The target is redox-active disulfide protein 2, a bacterial protein, and the sequence used may cover only one domain of it.

Target sequence: MSLFNHGKKKEETSSRCCGNCDATGMAKAEHEKTEGARIKILGSGCAKCNQLEAATKAALEQLGMDTAIDHITDFSQIAAYGVMSTPALVVDGKVVSYGKVLRTEEVLKILQRVR

Starting binder sequence: SAAMRFLREYIEGSIHEKRRVLRRLFRYVKEEAPSERERRRARRLFMIFVRFYRPMAREEGVSTAEAERMERDMNN

Computed backbone of the complex, before any changes:
């Protein structure tokens, strides 16, 4: 019945659905914290974000964990995590680092605590 | 949009760049926002930025006095 479904009412306002400053206006973002890959990296895809991703993948591989990583570049979604410095690393919906590029060893320590 | 540009610049900036964004966003709220809707959105964003700025600035040994003055002005 909702043939077109959710996507349409967003019109092309999908960014609005994602980018609300209000946590409730980010209901989708709250669900996103637990959806998708267990590991997320927040940031606009700069060199530092890529470095963090590489270090994180290396750590995941060393621990035999799933290396899937979601890279979140939408700043409204980033803000919904409560992050005001990038790149940031999110594990199981919790921000574990922000505003710095962790080395593989640092990511290992973090991941070992949450295995 | 203007809010998204401010957000990006703030999040990606060093502590000194973040302070510059606060100044620009303050002026935008006071003088440049094209509508009341945009002004309210920008003001909310400014208050969020100041709230996060203060502890980060203290950790880096940077004065928060200017940000606090802007915050007081924004609340008046």
């Amino acid at each position: 019945m909702s043939l077109f479904n959710h996507g349409k009412k967003k019109e092309e306002t999908s960014s609005r659905c994602c980018g609300n400053c209000d946590a409730t206006g980010m209901a989708k973002a709250e669900h996103e914290k637990t959806e998708g890959a267990r590991i997320k990296i927040l940031g606009s895809g700069c060199a530092k974000c890529n470095q963090l991703e590489a270090a994180t993948k290396a750590a995941l591989e060393q621990l035999g964990m799933d290396t899937a990583i979601d890279h979140i570049t939408d700043f409204s979604q980033i803000a919904a995590y409560g992050v005001m410095s990038t790149p940031a690393l999110v594990v199981d919906g919790k921000v574990v680092s922000y505003g710095k590029v962790l080395r593989t060893e640092e990511v290992l320590k973090i991941l070992q605590r949450v295995r | 949009s203007a809010a998204m540009r401010f957000l990006r610049e703030y999040i990606e900036g060093s502590i000194h760049e973040k302070r510059r964004v606060l100044r620009r966003l303050f002026r935008y709220v006071k003088e440049e926002a094209p509508s009341e809707r945009e002004r309210r959105r920008a003001r909310r964003l400014f208050m969020i930025f100041v709230r996060f700025y203060r502890p980060m600035a203290r950790e880096e040994g940077v004065s928060t006095a200017e940000a606090e003055r802007m915050e007081r002005d924004m609340n008046n």

The site on the target combines F75, in a helix, with the loop residues S44, M84, S85 and T86. The starting design, a 76-residue minibinder, meets F75 with helix 1 and surrounds M84 with helices 1 and 3, while helices 1 and 2 supply hydrogen bonds. All structures and changes in binding described here come from computation, not measurement. Each mutant is made from, and compared with, the best design so far, called the template.

## Mutant 1: R8Y and E12N

In binder helix 1, R8 and E12 both lie against target F75, and E12 hydrogen-bonds to target S44. Replacing them with tyrosine and asparagine is predicted to be very harmful. The mutant cannot be placed reliably on the target, so its contacts offer no explanation.

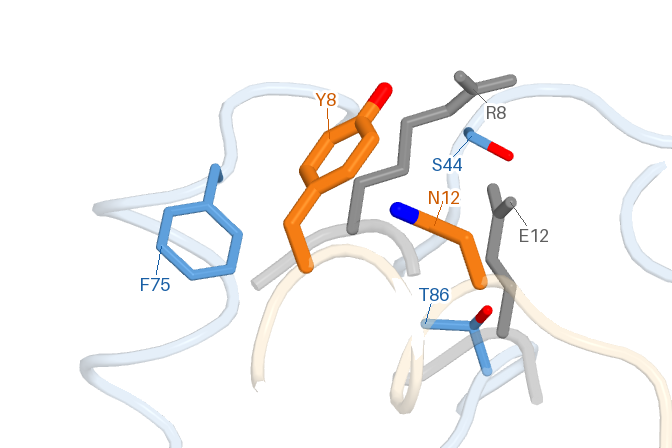
R8Y and E12N are shown with target S44, F75 and T86, with old side chains in gray, new ones in orange and target residues in blue. Each close-up shows one of several predicted models, with close polar atoms joined by dashes; the discussion ignores those that don't recur across predictions.

## Mutant 2: K18Q and I48K

Binder K18, in helix 2, hydrogen-bonds to target S85 and the backbone of M84, whereas I48, in helix 3, has no stable contact. The edits are predicted to diminish binding greatly. No dependable complex emerges. Shortening K18 may break its bonds, or the new lysine may be poorly accommodated.

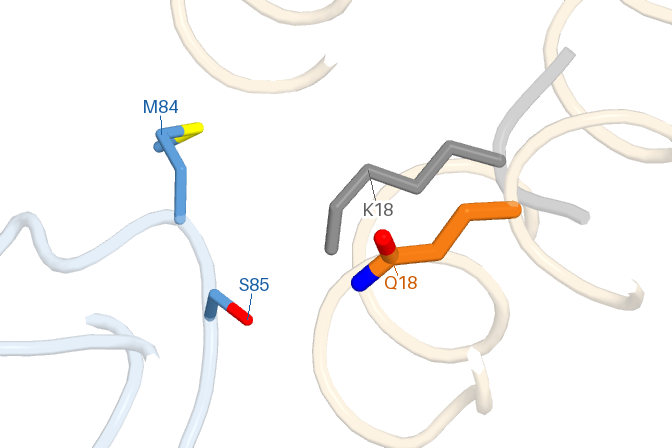
K18Q is shown with target M84 and S85.

## Mutant 3: Y10F and I11V

These edits remove a hydroxyl and a methyl group from helix 1. Y10 touches target M84, while I11 touches target F75, M84 and T86 and shares a backbone hydrogen bond with T86. The mutant is far superior by the score and becomes the template.

The binder shifts, with F10 still on M84. V11 keeps the backbone bond and rests against F75, M84 and S85, although binder K18 loses its bond to the M84 backbone. The trimmed side chains may fit more closely around the nonpolar methionine, but neither edit can be credited alone.

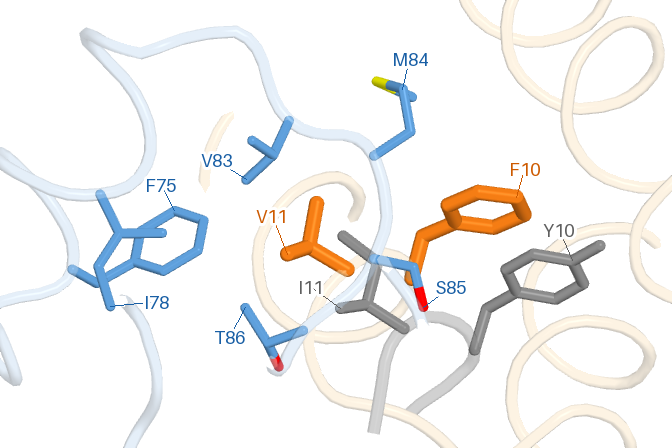
Y10F and I11V are shown with target F75, I78, V83, M84, S85 and T86.

## Mutant 4: V11F and F52W

Both edits add bulk: at V11, which contacts target F75, M84 and S85, and at F52 in helix 3, which contacts M84. Together they are predicted to be very harmful. The binder moves, F11 reaches target I78 and W52 reaches target G82, while binder positions 11 and 56 lose contact with S85. The larger rings may prevent a close fit against the loop.

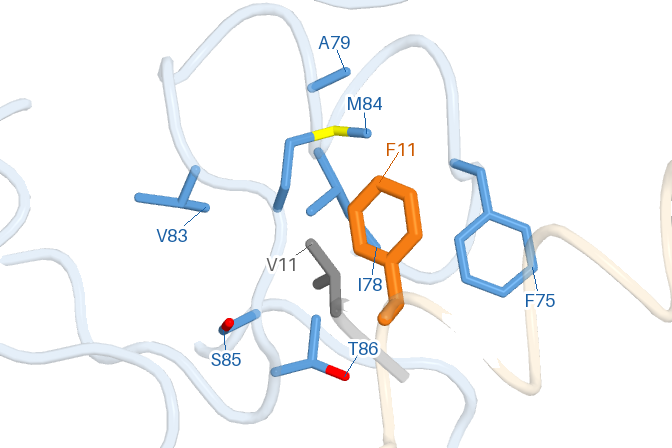
V11F is shown with target F75, I78, A79, V83, M84, S85 and T86.

## Mutant 5: A3Y and R8F

Aromatic rings replace two helix 1 residues: A3, which has no lasting contact, and R8, which lies on target F75. By the score, the result is far inferior. Its binding geometry is uncertain, leaving the cause open, although it shares the loss of R8 with mutant 1.

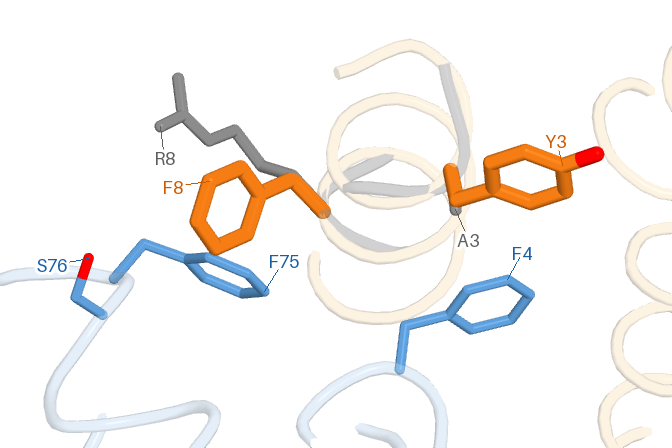
A3Y and R8F, overlaid on the template's pose, are shown with target F4, F75 and S76.

## Mutant 6: M4Q and F49M

M4, in binder helix 1, rests on target F75, and F49, in helix 3, rests on target M84. This pair is predicted to diminish binding sharply. In the shifted complex, Q4 has no consistent contact and M49 only grazes M84. Loosening the nonpolar packing on both target residues at once is a plausible cause.

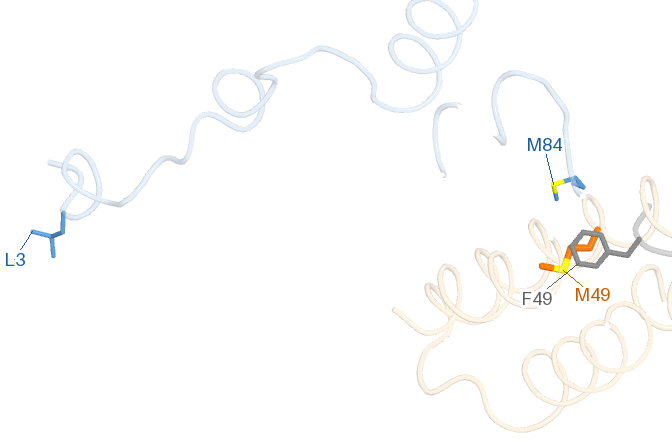
F49M is shown with target L3 and M84.

## Mutant 7: R8E and F52M

R8E reverses the charge of a side chain touching target F75, and F52M removes a ring touching target M84. The combination is predicted to be severely harmful. There is no trustworthy model of the complex, and either edit could be responsible.

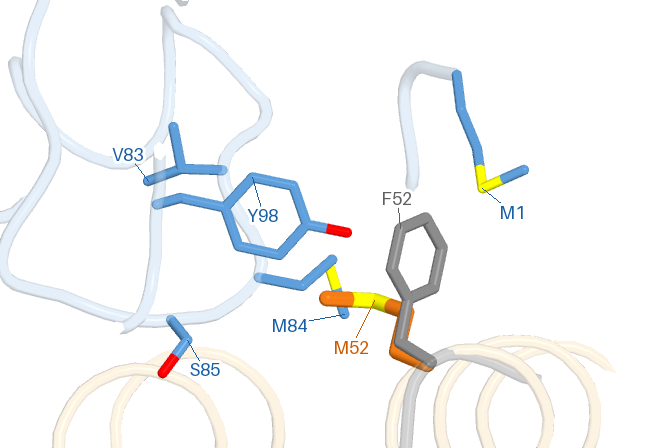
F52M, overlaid on the template's pose, is shown with target M1, V83, M84, S85 and Y98.

## Mutant 8: L45Y

L45, in binder helix 3, makes no sustained contact with the target. With tyrosine there, the design is far inferior by the score. Y45 makes no sustained contact either, yet the binder shifts. The contacts do not explain the loss, which might reflect disturbed packing within the binder.

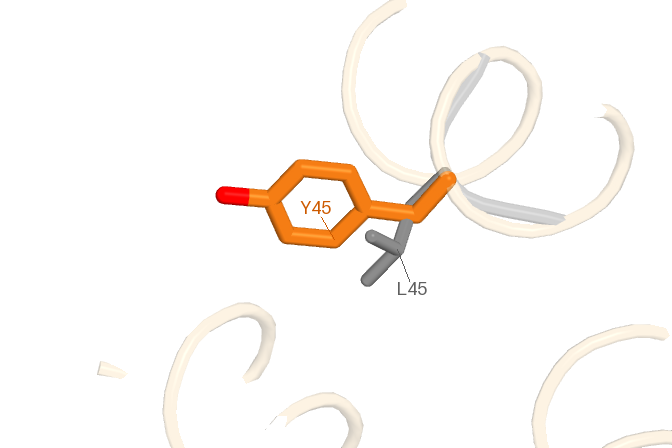
L45Y is shown with the template overlaid on the mutant's pose and no target residue near enough to draw.

## Mutant 9: R8Y and F49W

Tyrosine replaces binder R8, beside target F75, and tryptophan replaces binder F49, beside target M84. The edits are predicted to diminish binding greatly. As with the earlier mutants that replace R8, no reliable placement is found. That pattern points to the arginine, though W49 could also crowd M84.

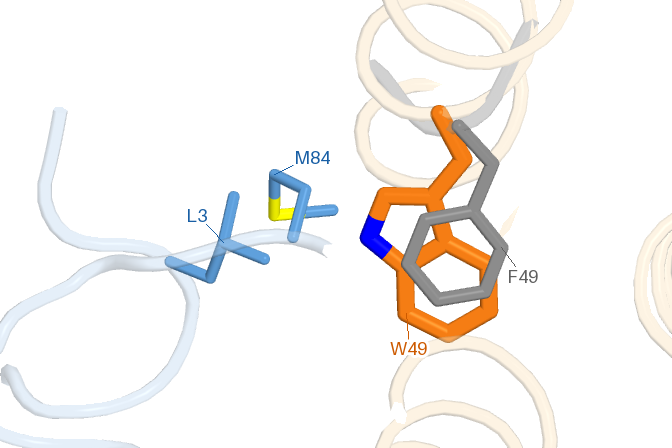
F49W, overlaid on the template's pose, is shown with target L3 and M84.

## Mutant 10: P55R

P55 sits in binder helix 3 without a stable target contact. Arginine here is predicted to boost binding, and the edit is carried forward. R55 does not engage the target either, but the binder resettles so that its F52, in place of its M56, lies against target S85. Proline disrupts helical hydrogen bonding, so its removal may let helix 3 present F52 more favorably.

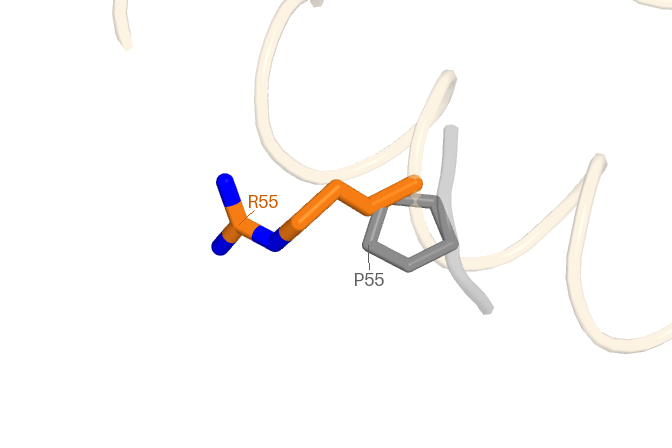
P55R is shown with no target residue near enough to draw.

## Mutant 11: I48Q and F49M

In the current template, the helix 3 neighbors I48 and F49 both touch target M84. Changing them to glutamine and methionine is predicted to be helpful, and both edits enter the template.

Q48 only brushes M84, while M49 stays against it. In helix 1, L7 gains contact with target M84 and V11 with target T86, suggesting that the flexible side chains let this helix settle closer. F49M also appears in mutant 6, which casts suspicion on M4Q there, although the templates differ.

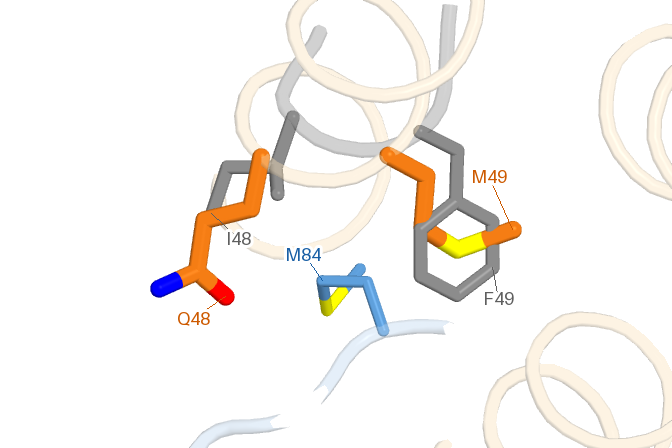
I48Q and F49M are shown with target M84.

## Mutant 12: R8P and M49L

Binder R8 contacts target F75, and binder M49 contacts target M84. The mutant with proline and leucine at these positions is far inferior by the score. Both new residues keep those contacts, but binder M4 loses F75, and L7 loses both F75 and M84. Proline probably distorts helix 1, though the branched leucine may contribute.

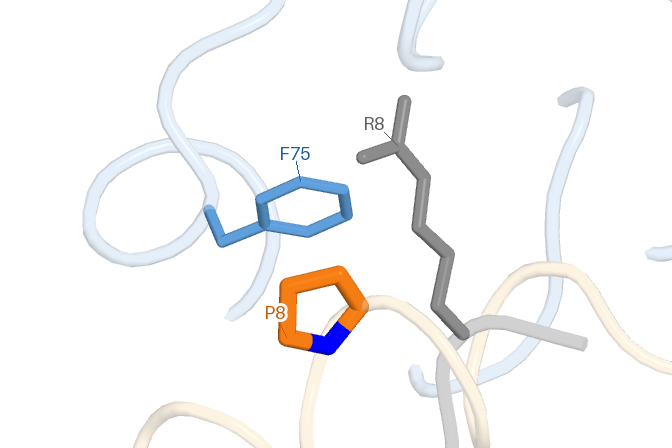
R8P is shown with target F75.

## Mutant 13: L7V

L7, in binder helix 1, spans target F75 and M84. Shortening it to valine is predicted to be very harmful. V7 reaches only F75, and new hydrogen bonds from binder E12 to target S44 and from binder E59 to target Y98 do not compensate. Valine appears too short to bridge the site, and it is also less suited to a helix.

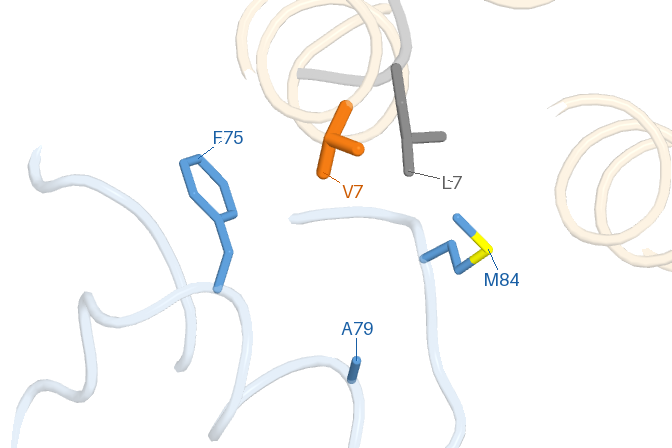
L7V is shown with target F75, A79 and M84.

## Mutant 14: F10I and M56L

Binder F10 lies against target M84, while M56, in helix 3, only skims target S85. These edits are predicted to diminish binding strongly. I10 still touches M84 and L56 lightly meets target S85 and Y98, but binder V11 loses S85. Although contacts form elsewhere, isoleucine may be a poor substitute for a flat ring against methionine; the two edits are not separated.

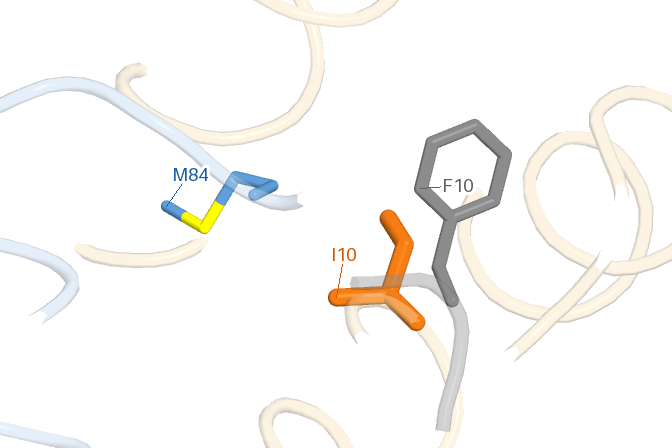
F10I is shown with target M84.

## Mutant 15: L7M and E12N

Binder L7 bridges target F75 and M84, and E12 now has only glancing contact with target S44, F75 and T86. The pair is predicted to be harmless but brings no clear gain, so the template stays. M7 preserves the bridge, consistent with a need for nonpolar reach. N12 hydrogen-bonds to T86, and gains and losses elsewhere may balance out.

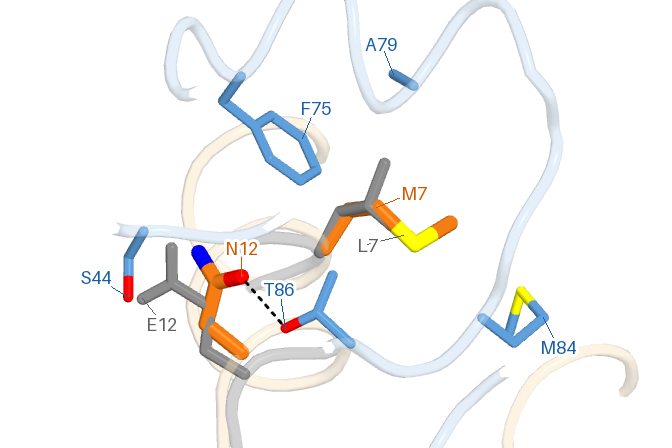
L7M and E12N are shown with target S44, F75, A79, M84 and T86.

## Mutant 16: F52L

The ring of binder F52 contacts target M84, S85 and Y98. By the score, leucine is far inferior here. L52 keeps M84 and Y98 but loses S85, while binder F10 leaves M84 and K18 loses its bond to the M84 backbone. The broad ring seems to help seat the target loop against the rest of the binder.

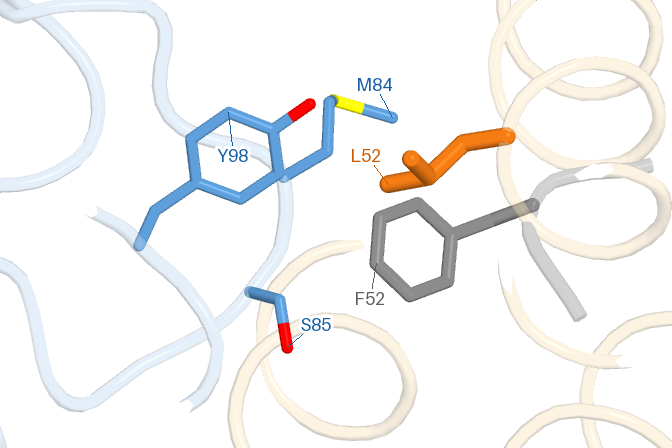
F52L is shown with target M84, S85 and Y98.

## Mutant 17: F10W

This edit enlarges the helix 1 ring that rests on target M84. It is predicted to be highly harmful. W10 touches M84 and adds a hydrogen bond to its backbone, but binder L7 loses M84, and V11 loses both M84 and target F75. The indole probably displaces its neighbors, at a cost that new hydrogen bonds do not repay.

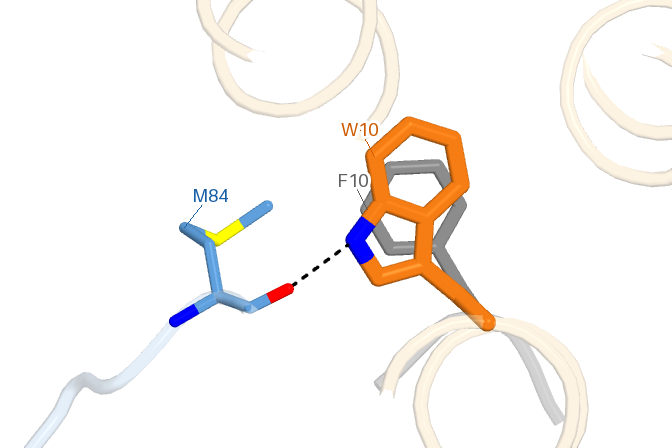
F10W is shown with target M84.

## Mutant 18: R8K and V11I

Binder R8 lies on target F75, and V11 contacts target F75, M84, S85 and T86, with a backbone bond to T86. These conservative edits are predicted to diminish binding. K8 keeps F75 and I11 reaches target I78, but I11 loses S85 and the backbone bond. Binder M4, L7 and K18 also lose their links to F75, M84 and S85, respectively. Extra bulk at position 11 may again hold the loop away, though R8K could share the blame.

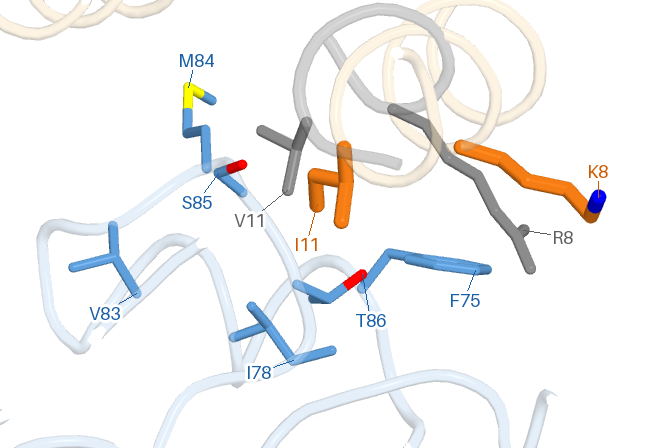
R8K and V11I are shown with target F75, I78, V83, M84, S85 and T86.

## The final design

The best design is mutant 11, which carries Y10F, I11V, I48Q, F49M and P55R. It is far superior to the starting design by the score, and its interface is modelled with confidence.

Final binder sequence: SAAMRFLREFVEGSIHEKRRVLRRLFRYVKEEAPSERERRRARRLFMQMVRFYRRMAREEGVSTAEAERMERDMNN

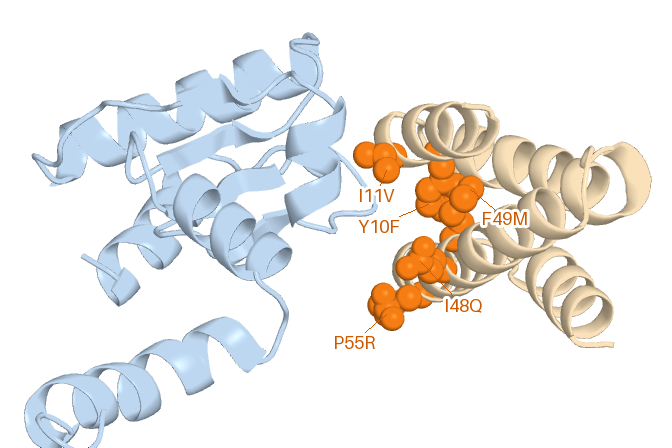
The final complex is shown with the target in pale blue, the binder in pale orange and the side chains that differ from the start as orange spheres.

## What the target wants from a binder

The predictions favor closely fitted nonpolar packing around target F75 and M84. On the binder, this means leucine or methionine at position 7 to span both, a small valine at 11, and phenylalanine at 10 and 52 against the M84 loop. Methionine suits position 49 when paired with Q48. Binder M4 and R8 cover F75 and appear worth keeping, as every mutant replacing them scores lower, although neither is edited alone.

The favored polar links join the binder's V11 backbone to target T86, and its K18 to target S85 and the M84 backbone. Away from direct contact, arginine is preferred to proline at binder position 55, and leucine to tyrosine at 45. The predictions argue against larger side chains at 10 and 11, smaller ones at 7 and 52, proline in the contacting helices, and extra hydrogen bonds gained at the expense of packing on F75 and M84.